# Editing a minibinder against a GntR family regulator

The target was a GntR family transcriptional regulator from Clostridiaceae, or possibly one domain of it.

Target sequence: MLDFSDLQMNDLSPIYTQIVRYVKIRILRKDVANGEELPSRRILSATLGVNPNTIQKAYRIMEEEGFIVTYLGSKSILQFDDPTVEMIREDLLRGELSAFISEVKKMGYDRDKTCTLIREFWEKY

Starting binder: MELLELLEKSMMADFKIFRQEQNRIFKRYKESGGKNIQAYKAAMAKLRKARRYVMKKYEEMIEELKQ

This is the structural model for those sequences.
């Protein structure tokens, strides 16, 4: 069963997006297996102190994105292969990069200045 | 129950077909060098909508059989 014990949530984004992102990161790190079960909505709600409807929304998004399947109307199982993992990686990176580029452009950075910033910070973090 | 098992097998077969289609859409986008992001997003949205509809129908049938 997938363990959410190290998920630390914040107020910067909707909780359901944080749950979805957490599962995606676990898949990318290869510390969960295809066919591994997610906790029930009730168990995860209790574990995280989050409304069950928020858990349901997170699970529905992951079903729609095609990397979990719900059996018997209640048992949710991780379902992915190597191409699906690469799709998840690309989609997450695109989201992070587009948000970052949008913000630095608002600050008046052009491409060259932004690349210099990235090189400088890469070694610090 | 045999019918429930047959429905779950059919559901998983359809899910695998959707996954193959999803992988084809992603592969085409990657082979283009990441160009035409709008076409990629549109194709994925269409696939995800179709998958949601089909999988929801299986969910409803399975729930009915469990009553």
């Amino acid at each position: 069963m997938l363990d959410f014990s190290d998920l630390q949530m914040n107020d910067l984004s909707p909780i359901y997006t944080q749950i979805v992102r957490y599962v995606k990161i676990r898949i990318l790190r290869k510390d969960v297996a295809n066919g591994e079960e997610l906790p029930s909505r009730r168990i995860l709600s209790a574990t995280l102190g989050v409304n069950p409807n928020t858990i349901q929304k997170a699970y529905r998004i992951m079903e729609e994105e095609g990397f979990i399947v719900t059996y018997l109307g209640s048992k949710s199982i991780l379902q992915f292969d190597d191409p699906t993992v690469e799709m998840i990686r690309e989609d997450l990176l695109r989201g992070e990069l587009s948000a970052f580029i949008s913000e630095v452009k608002k600050m008046g950075y052009d491409r060259d200045k932004t690349c210099t910033l990235i090189r400088e910070f890469w070694e610090k973090y | 129950m045999e019918l429930l098992e047959l429905l779950e097998k059919s559901m998983m077969a359809d899910f695998k077909i959707f996954r193959q289609e999803q992988n084809r859409i992603f592969k085409r986008y990657k082979e283009s060098g990441g160009k035409n992001i709008q076409a990629y997003k549109a194709a994925m949205a269409k696939l995800r909508k179709a998958r949601r509809y089909v999988m929801k129908k299986y969910e409803e049938m399975i729930e009915e059989l469990k009553q």

Every structure and every change in binding described here was computed, and none was measured.

## 1. Q22I, F26N and E59D

In the binder's first helix, Q22 rested on target M87, and F26 covered target E86, M87 and E90. In its second helix, E59 formed a salt bridge with target R60. The thing to know about these edits is that together they greatly weakened the predicted interaction, so the starting design remained the incumbent.

The mutant had no reliable pose from which to read contacts. Replacing a broad aromatic ring with a small polar asparagine may have uncovered target M87, but no edit could be blamed individually.

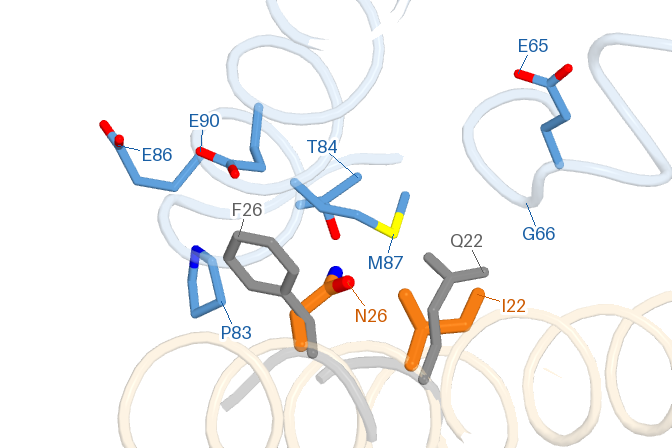
F26N and Q22I near target E86, M87 and E90, with the mutant overlaid on the earlier pose, old side chains gray, new ones orange and target residues blue. Here and below, any dashes link polar atoms that lie close in one sampled model; the text goes by what most predictions agree on, which may be fewer bonds.

## 2. I37Y

Binder I37, in the second helix, lay against target R94. The way I see it, I37Y was a predicted gain for binding, and the mutant became the incumbent.

The tyrosine also lay against R94, while binder Y29 traded its packing on that arginine for packing and a hydrogen bond with target E90. An aromatic face probably suited the long, flat-ended arginine better than a branched aliphatic group did.

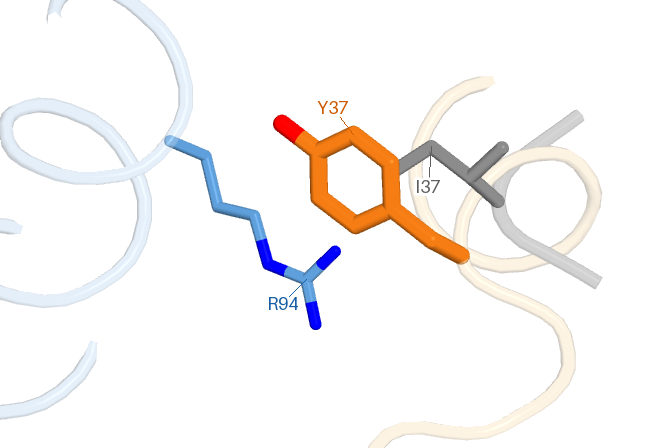
I37Y beside target R94.

## 3. F15H, R19Y and N23R

All three positions were in the binder's first helix. F15 sat on target G66, V69 and Q79, R19 paired with target D81, and N23 hydrogen-bonded to D81 while touching target P83. In the prediction, the combined change seemed to do next to nothing, and the incumbent stayed.

H15 contacted target E63 and V69. Y19 lay along target Q79 and D81, with hydrogen bonds to D81 and T84, and R23 took over the salt bridge to D81. The new contacts may simply have balanced the lost ones.

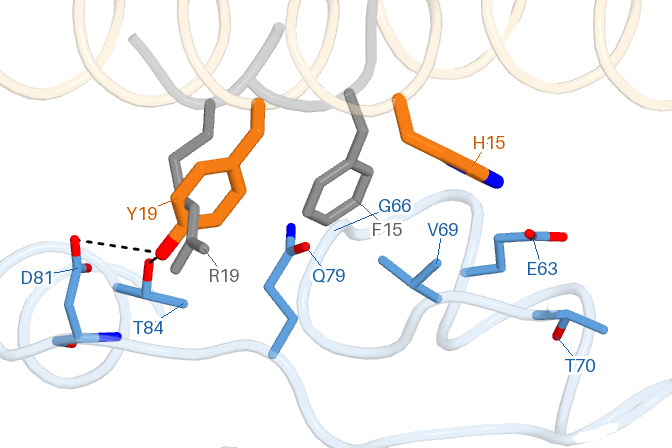
R19Y and F15H among target E63, V69, Q79, D81 and T84.

## 4. I62T

Binder I62, near the end of the second helix, leaned on target L72, a loop residue. I62T was evaluated for its effect on binding, and the computed call was favorable, making this mutant the incumbent.

The threonine only grazed L72, but binder E8 gained a hydrogen bond to that residue's backbone. A smaller side chain may have let the loop settle against the first helix, although the contacts did not establish this.

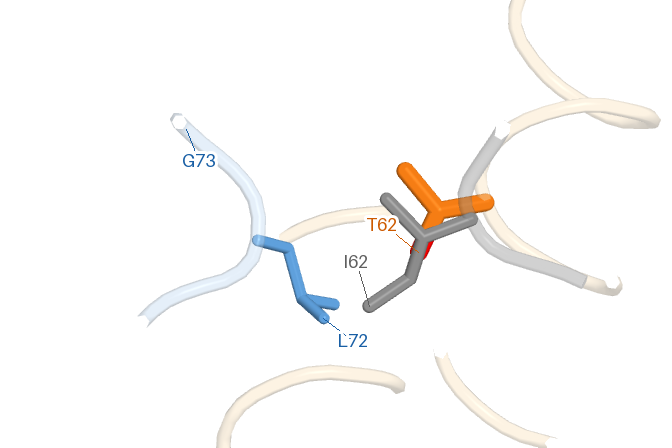
I62T next to target L72 and G73.

## 5. K56D

Binder K56, in the second helix, had no lasting contact with the target. With K56D, the binder was expected to bind about as tightly, and the edit was not kept.

The aspartate formed a salt bridge with target R60. Binder E59 already paired with that arginine, so another acid probably had little to add.

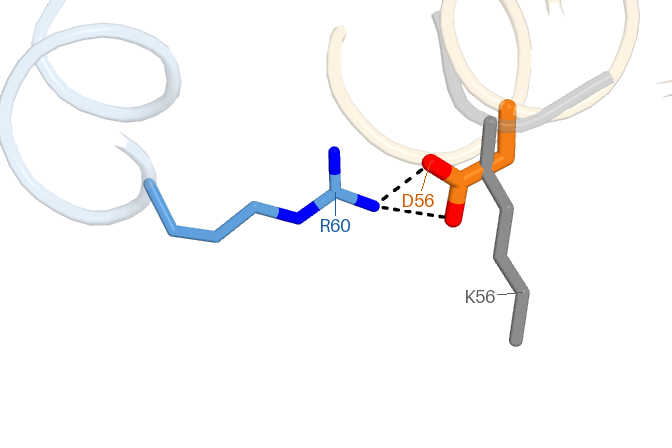
K56D near target R60.

## 6. Q22R

Binder Q22 rested on target M87 from the middle of the first helix. Predicted binding strength for the Q22R mutant seemed lower than for the incumbent, which stayed.

The arginine touched target T84 and M87 and hydrogen-bonded to T84 and the backbone of target E65 and G66. Meanwhile, binder F15 came away from target G66, V69 and Q79. Accommodating the longer side chain apparently cost more in packing than it returned in hydrogen bonds.

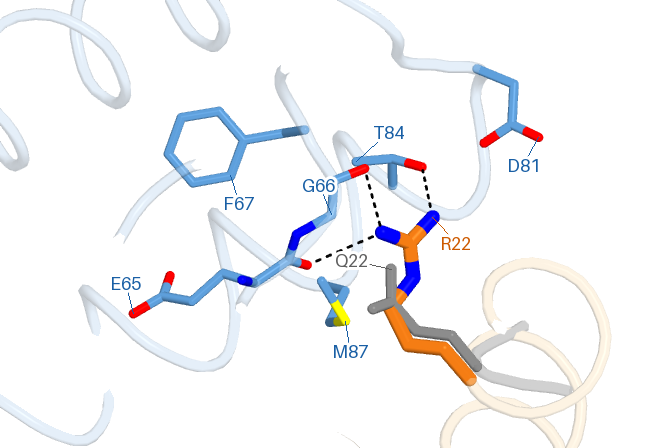
Q22R among target E65, G66, T84 and M87.

## 7. R51Q

From the second helix, binder R51 hydrogen-bonded to the backbone of target E64 and E65. The thing to know about R51Q is that it sharply weakened the modelled interaction, and it was discarded.

The glutamine bonded to the backbone of target E63 instead, and binder R48 lost a salt bridge with target D91. Target E64 and E65 end a helix, where free carbonyls and nearby acids favor a positive donor. A shorter, neutral side chain was probably a poor substitute.

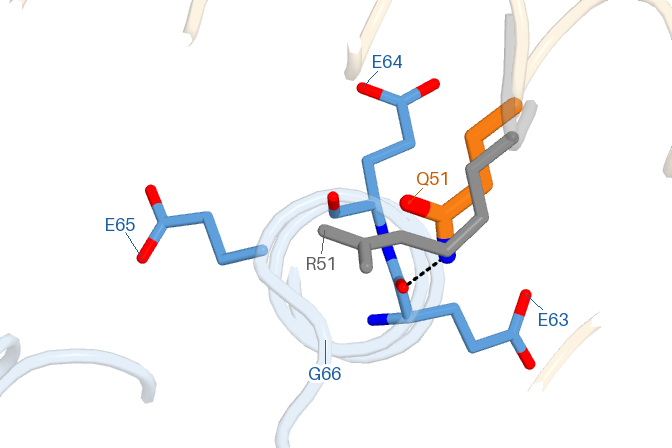
R51Q beside target E63, E64, E65 and G66.

## 8. L4A and M11K

Early in the binder's first helix, L4 just brushed target L72, while M11 packed against it. The way I see it, the pair was a gain for predicted binding, and both edits entered the incumbent.

A4 remained marginal. K11 formed a salt bridge with target E63 and a hydrogen bond to the backbone of target T70, and binder M55 came against E63 too. The lysine's match to this acidic patch was the likelier cause, though neither edit was tested alone.

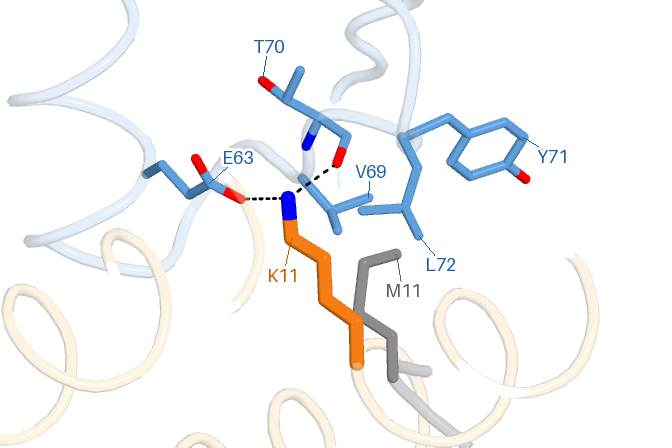
M11K near target E63, T70 and L72.

## 9. R19H and Q22R

In the first helix, binder R19 lay against target D81, formed a salt bridge with it and hydrogen-bonded to the backbone of target Q79. Binder Q22 touched target M87. The double change seemed to hurt predicted binding, so the incumbent stood.

H19 made only a hydrogen bond to D81, and R22 again reached target E65, G66 and T84. Binder F15 lost target G66 and Q79, and binder K11 lost its salt bridge. The resemblance to mutant 6 pointed toward Q22R.

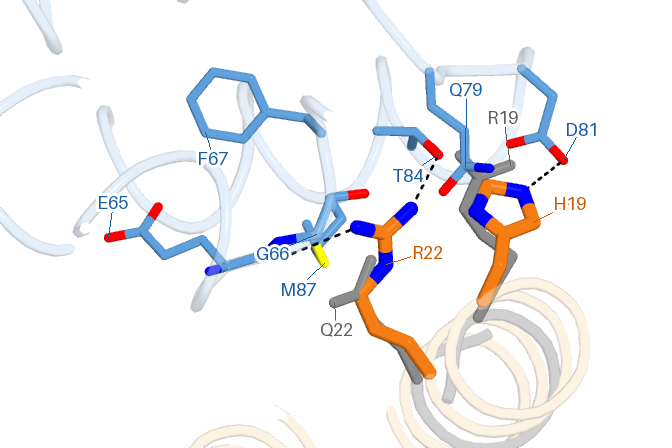
R19H and Q22R among target E65, G66, Q79, D81, T84 and M87.

## 10. Y40L, R52Q and M55F

Along the binder's second helix, Y40 hydrogen-bonded to target D91, R52 lay against target E64 in a salt bridge, and M55 touched target E63. The set was evaluated for its effect on binding, and the computed call was unfavorable. None of it was kept.

L40 made no persistent contact, Q52 held E64 through packing and a neutral hydrogen bond, and F55 stayed on E63. Binder K30 also lost its salt bridge with target E90. Poorer pairing with the target's acids was a plausible cause, but the edits could not be separated.

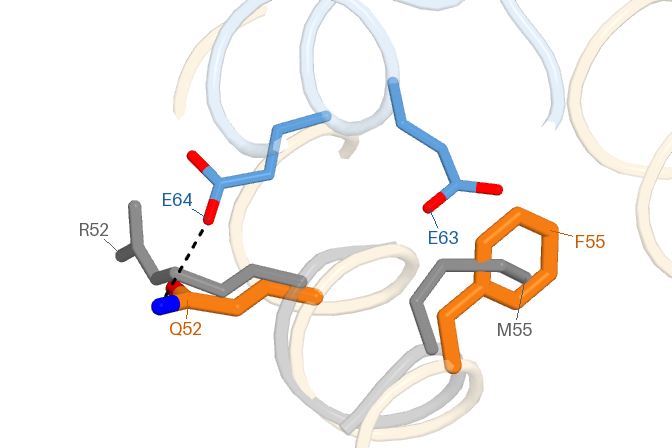
R52Q and M55F beside target E63 and E64.

## 11. Y37R and R51Y

In the second helix, binder Y37 lay on target R94, while binder R51 touched target E64 and bonded to the backbone there and at E65. With Y37R and R51Y, the binder was expected to bind less tightly, and the incumbent remained.

R37 gained a salt bridge with target D91 but brought its positive charge close to R94, on which it still lay. Y51 scarcely reached target E63. Charge repulsion could have contributed, as could losing the backbone bonds of R51, in keeping with mutant 7.

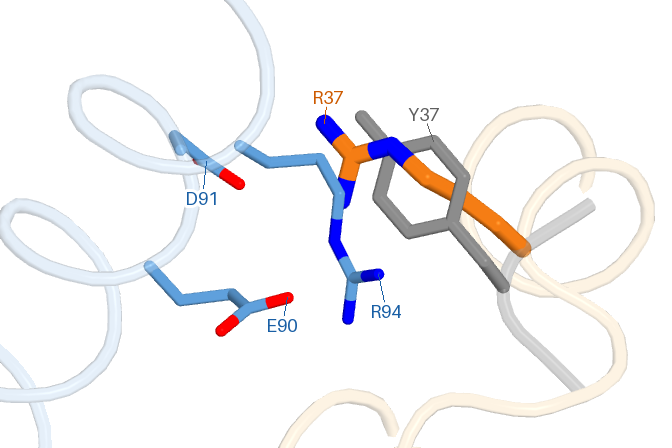
Y37R near target E90, D91 and R94.

## 12. M12F

Binder M12, in the first helix, lay across target V69 and Y71 on a strand. Predicted binding strength for the M12F mutant seemed far lower than for the incumbent, and the edit was dropped.

The phenylalanine had no consistent target contact. A flexible methionine can mold itself to a strand's surface, and a rigid ring probably fitted less easily.

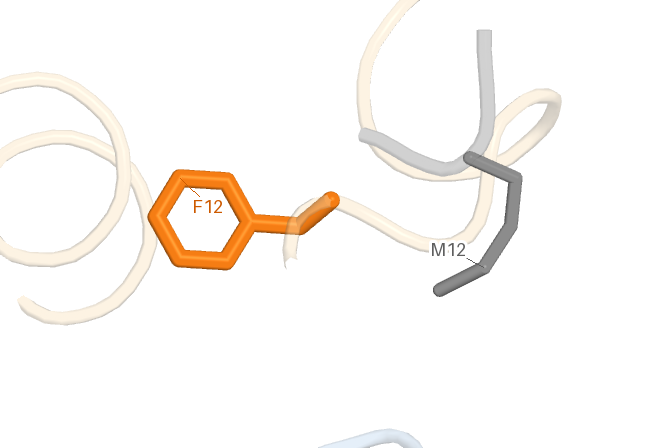
M12F with the old binder overlaid on the new pose, and no target residue near enough to draw.

## 13. K56D

Binder K56 still had no stable target partner in the second helix of the updated incumbent. The thing to know about K56D here is that it left the predicted interaction essentially alone, so it was not adopted.

D56 paired with target R60, but binder E59 lost its own bridge to that arginine. One salt bridge had apparently just replaced another.

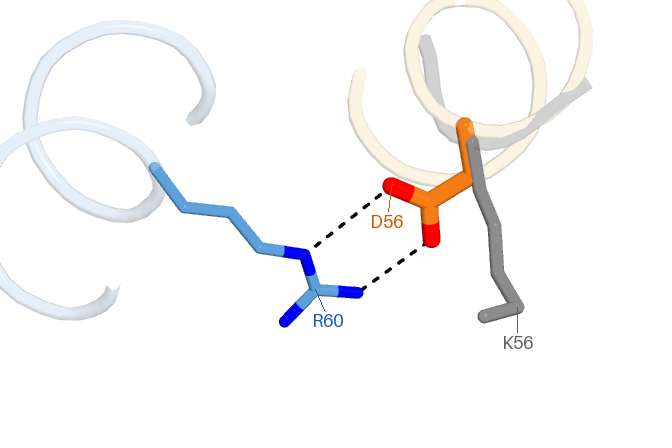
K56D alongside target R60.

## 14. M12F and G34E

Binder M12 covered target V69 and Y71. Binder G34, in the loop between the helices, hydrogen-bonded through its backbone to target R94. The way I see it, these edits were a large predicted loss for binding, and the incumbent stayed.

F12 again found no lasting contact, and binder E8 lost its hold on target Y71 and L72. E34 gave up the backbone bond and sat near the like charge of target E90. That looked unhelpful, but M12F alone had already produced a large drop.

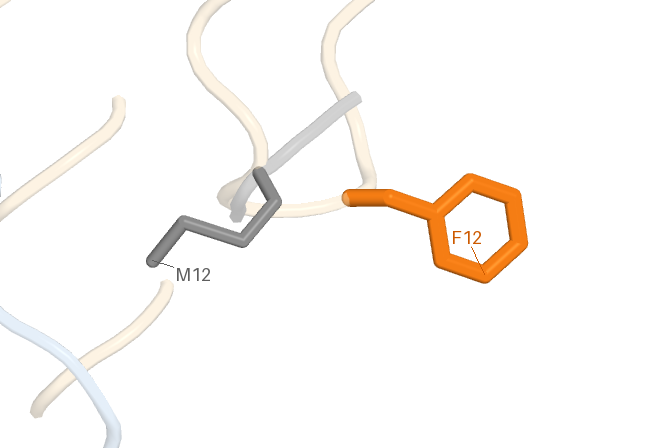
M12F, shown by placing the old binder on the new pose, with no target residue close enough to appear.

## 15. M12F and R19H

In the first helix, binder M12 rested on target V69 and Y71, and binder R19 engaged target D81 and the backbone of Q79. This change seemed to hurt binding in the model, and neither edit was carried forward.

Here F12 did pack on V69 and Y71, so the ring could be accommodated, though perhaps awkwardly. H19 hydrogen-bonded to D81, while binder N23 lost its bond to it. The contacts did not explain why the drop was smaller than with M12F alone.

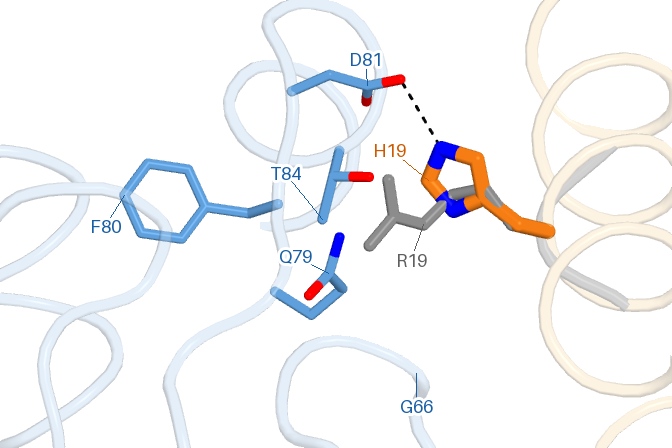
R19H near target Q79, D81 and T84.

## 16. Q22R

Binder Q22 still lay against target M87, now in an incumbent carrying K11. Q22R was evaluated for its effect on binding, and the predicted call was unfavorable, so glutamine stayed.

The arginine bonded to target T84 and the backbone of E65 and G66. Binder F15 slipped off target G66 and Q79, and binder K11 lost its bridge to target E63. This matched mutant 9 without R19H, supporting the inference that R22 disturbed contacts along the first helix.

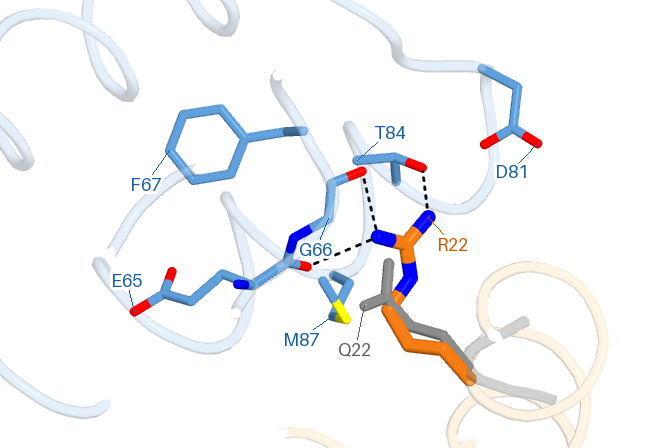
Q22R with target E65, G66, T84 and M87.

## 17. K41Q, M55L and E59D

In the binder's second helix, K41 had no regular target contact, M55 touched target E63, and E59 paired with target R60. With these edits, the binder was expected to bind more tightly, and the mutant became the incumbent.

Q41 stayed clear of the target, D59 kept the salt bridge, and L55 spread across target R60, E63 and E64. Leucine may have fitted well against the hydrocarbon stems of those charged side chains, but no mutant isolated its contribution. Evidently D59, also present in mutant 1, could be tolerated.

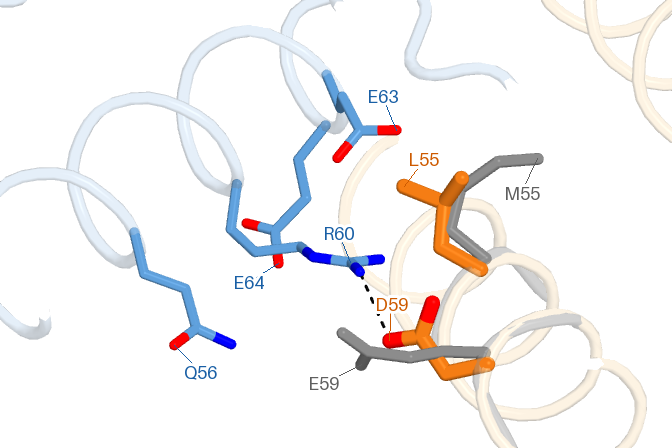
M55L and E59D near target R60, E63 and E64.

## 18. R19H

Binder R19, in the first helix, now lay against target D81 in a salt bridge and hydrogen-bonded to target T84 and the backbone of G66 and Q79. Predicted binding strength for the R19H mutant seemed about level with the incumbent, which was retained.

H19 made just a hydrogen bond to D81, and binder N23 lost its own. The contacts did not explain why this cost so little. The result did suggest that the partner edits drove the losses in mutants 9 and 15.

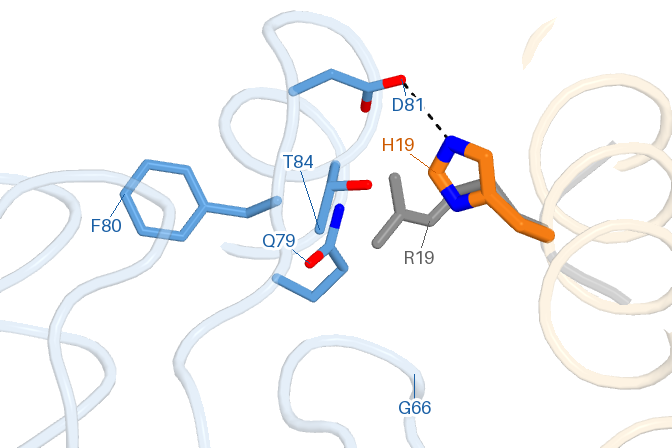
R19H beside target G66, Q79, D81 and T84.

## The best design and what the target wants

The best design was mutant 17, which carried L4A, M11K, I37Y, K41Q, M55L, E59D and I62T. It had a confidently modelled interface and was predicted to bind far better than the starting design.

Final binder: MELAELLEKSKMADFKIFRQEQNRIFKRYKESGGKNYQAYQAAMAKLRKARRYVLKKYDEMTEELKQ

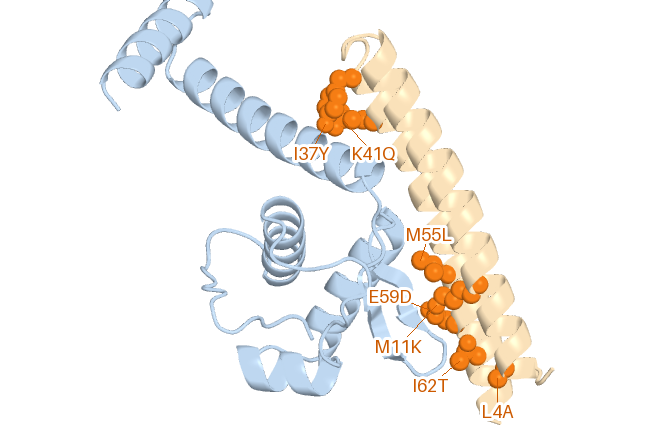
The final complex, with the target pale blue, the binder pale orange and side chains that differ from the start as orange spheres.

The predictions favored two binder positions most clearly: a flexible M12 on target V69 and Y71, and a long, positive R51 at the helix end around target E64. They also favored an aromatic Y37 against target R94, a small T62 by target L72, and glutamine over arginine at binder position 22, beside target M87.

On evidence from combined edits, they favored binder K11, Y40 and R52 as partners for target E63, D91 and E64 respectively, with binder L55 on the target's acidic helix and F26 over target M87. One acid at binder position 59 appeared sufficient for target R60, and binder position 19 was more forgiving than its contacts suggested.

The predictions argued against a rigid ring at binder position 12, replacing binder R51, and edits that pulled binder F15 off the target. Less certainly, they disfavored placing like charges beside target E90 or R94. Added salt bridges and hydrogen bonds brought no predicted gain when they duplicated or displaced existing contacts.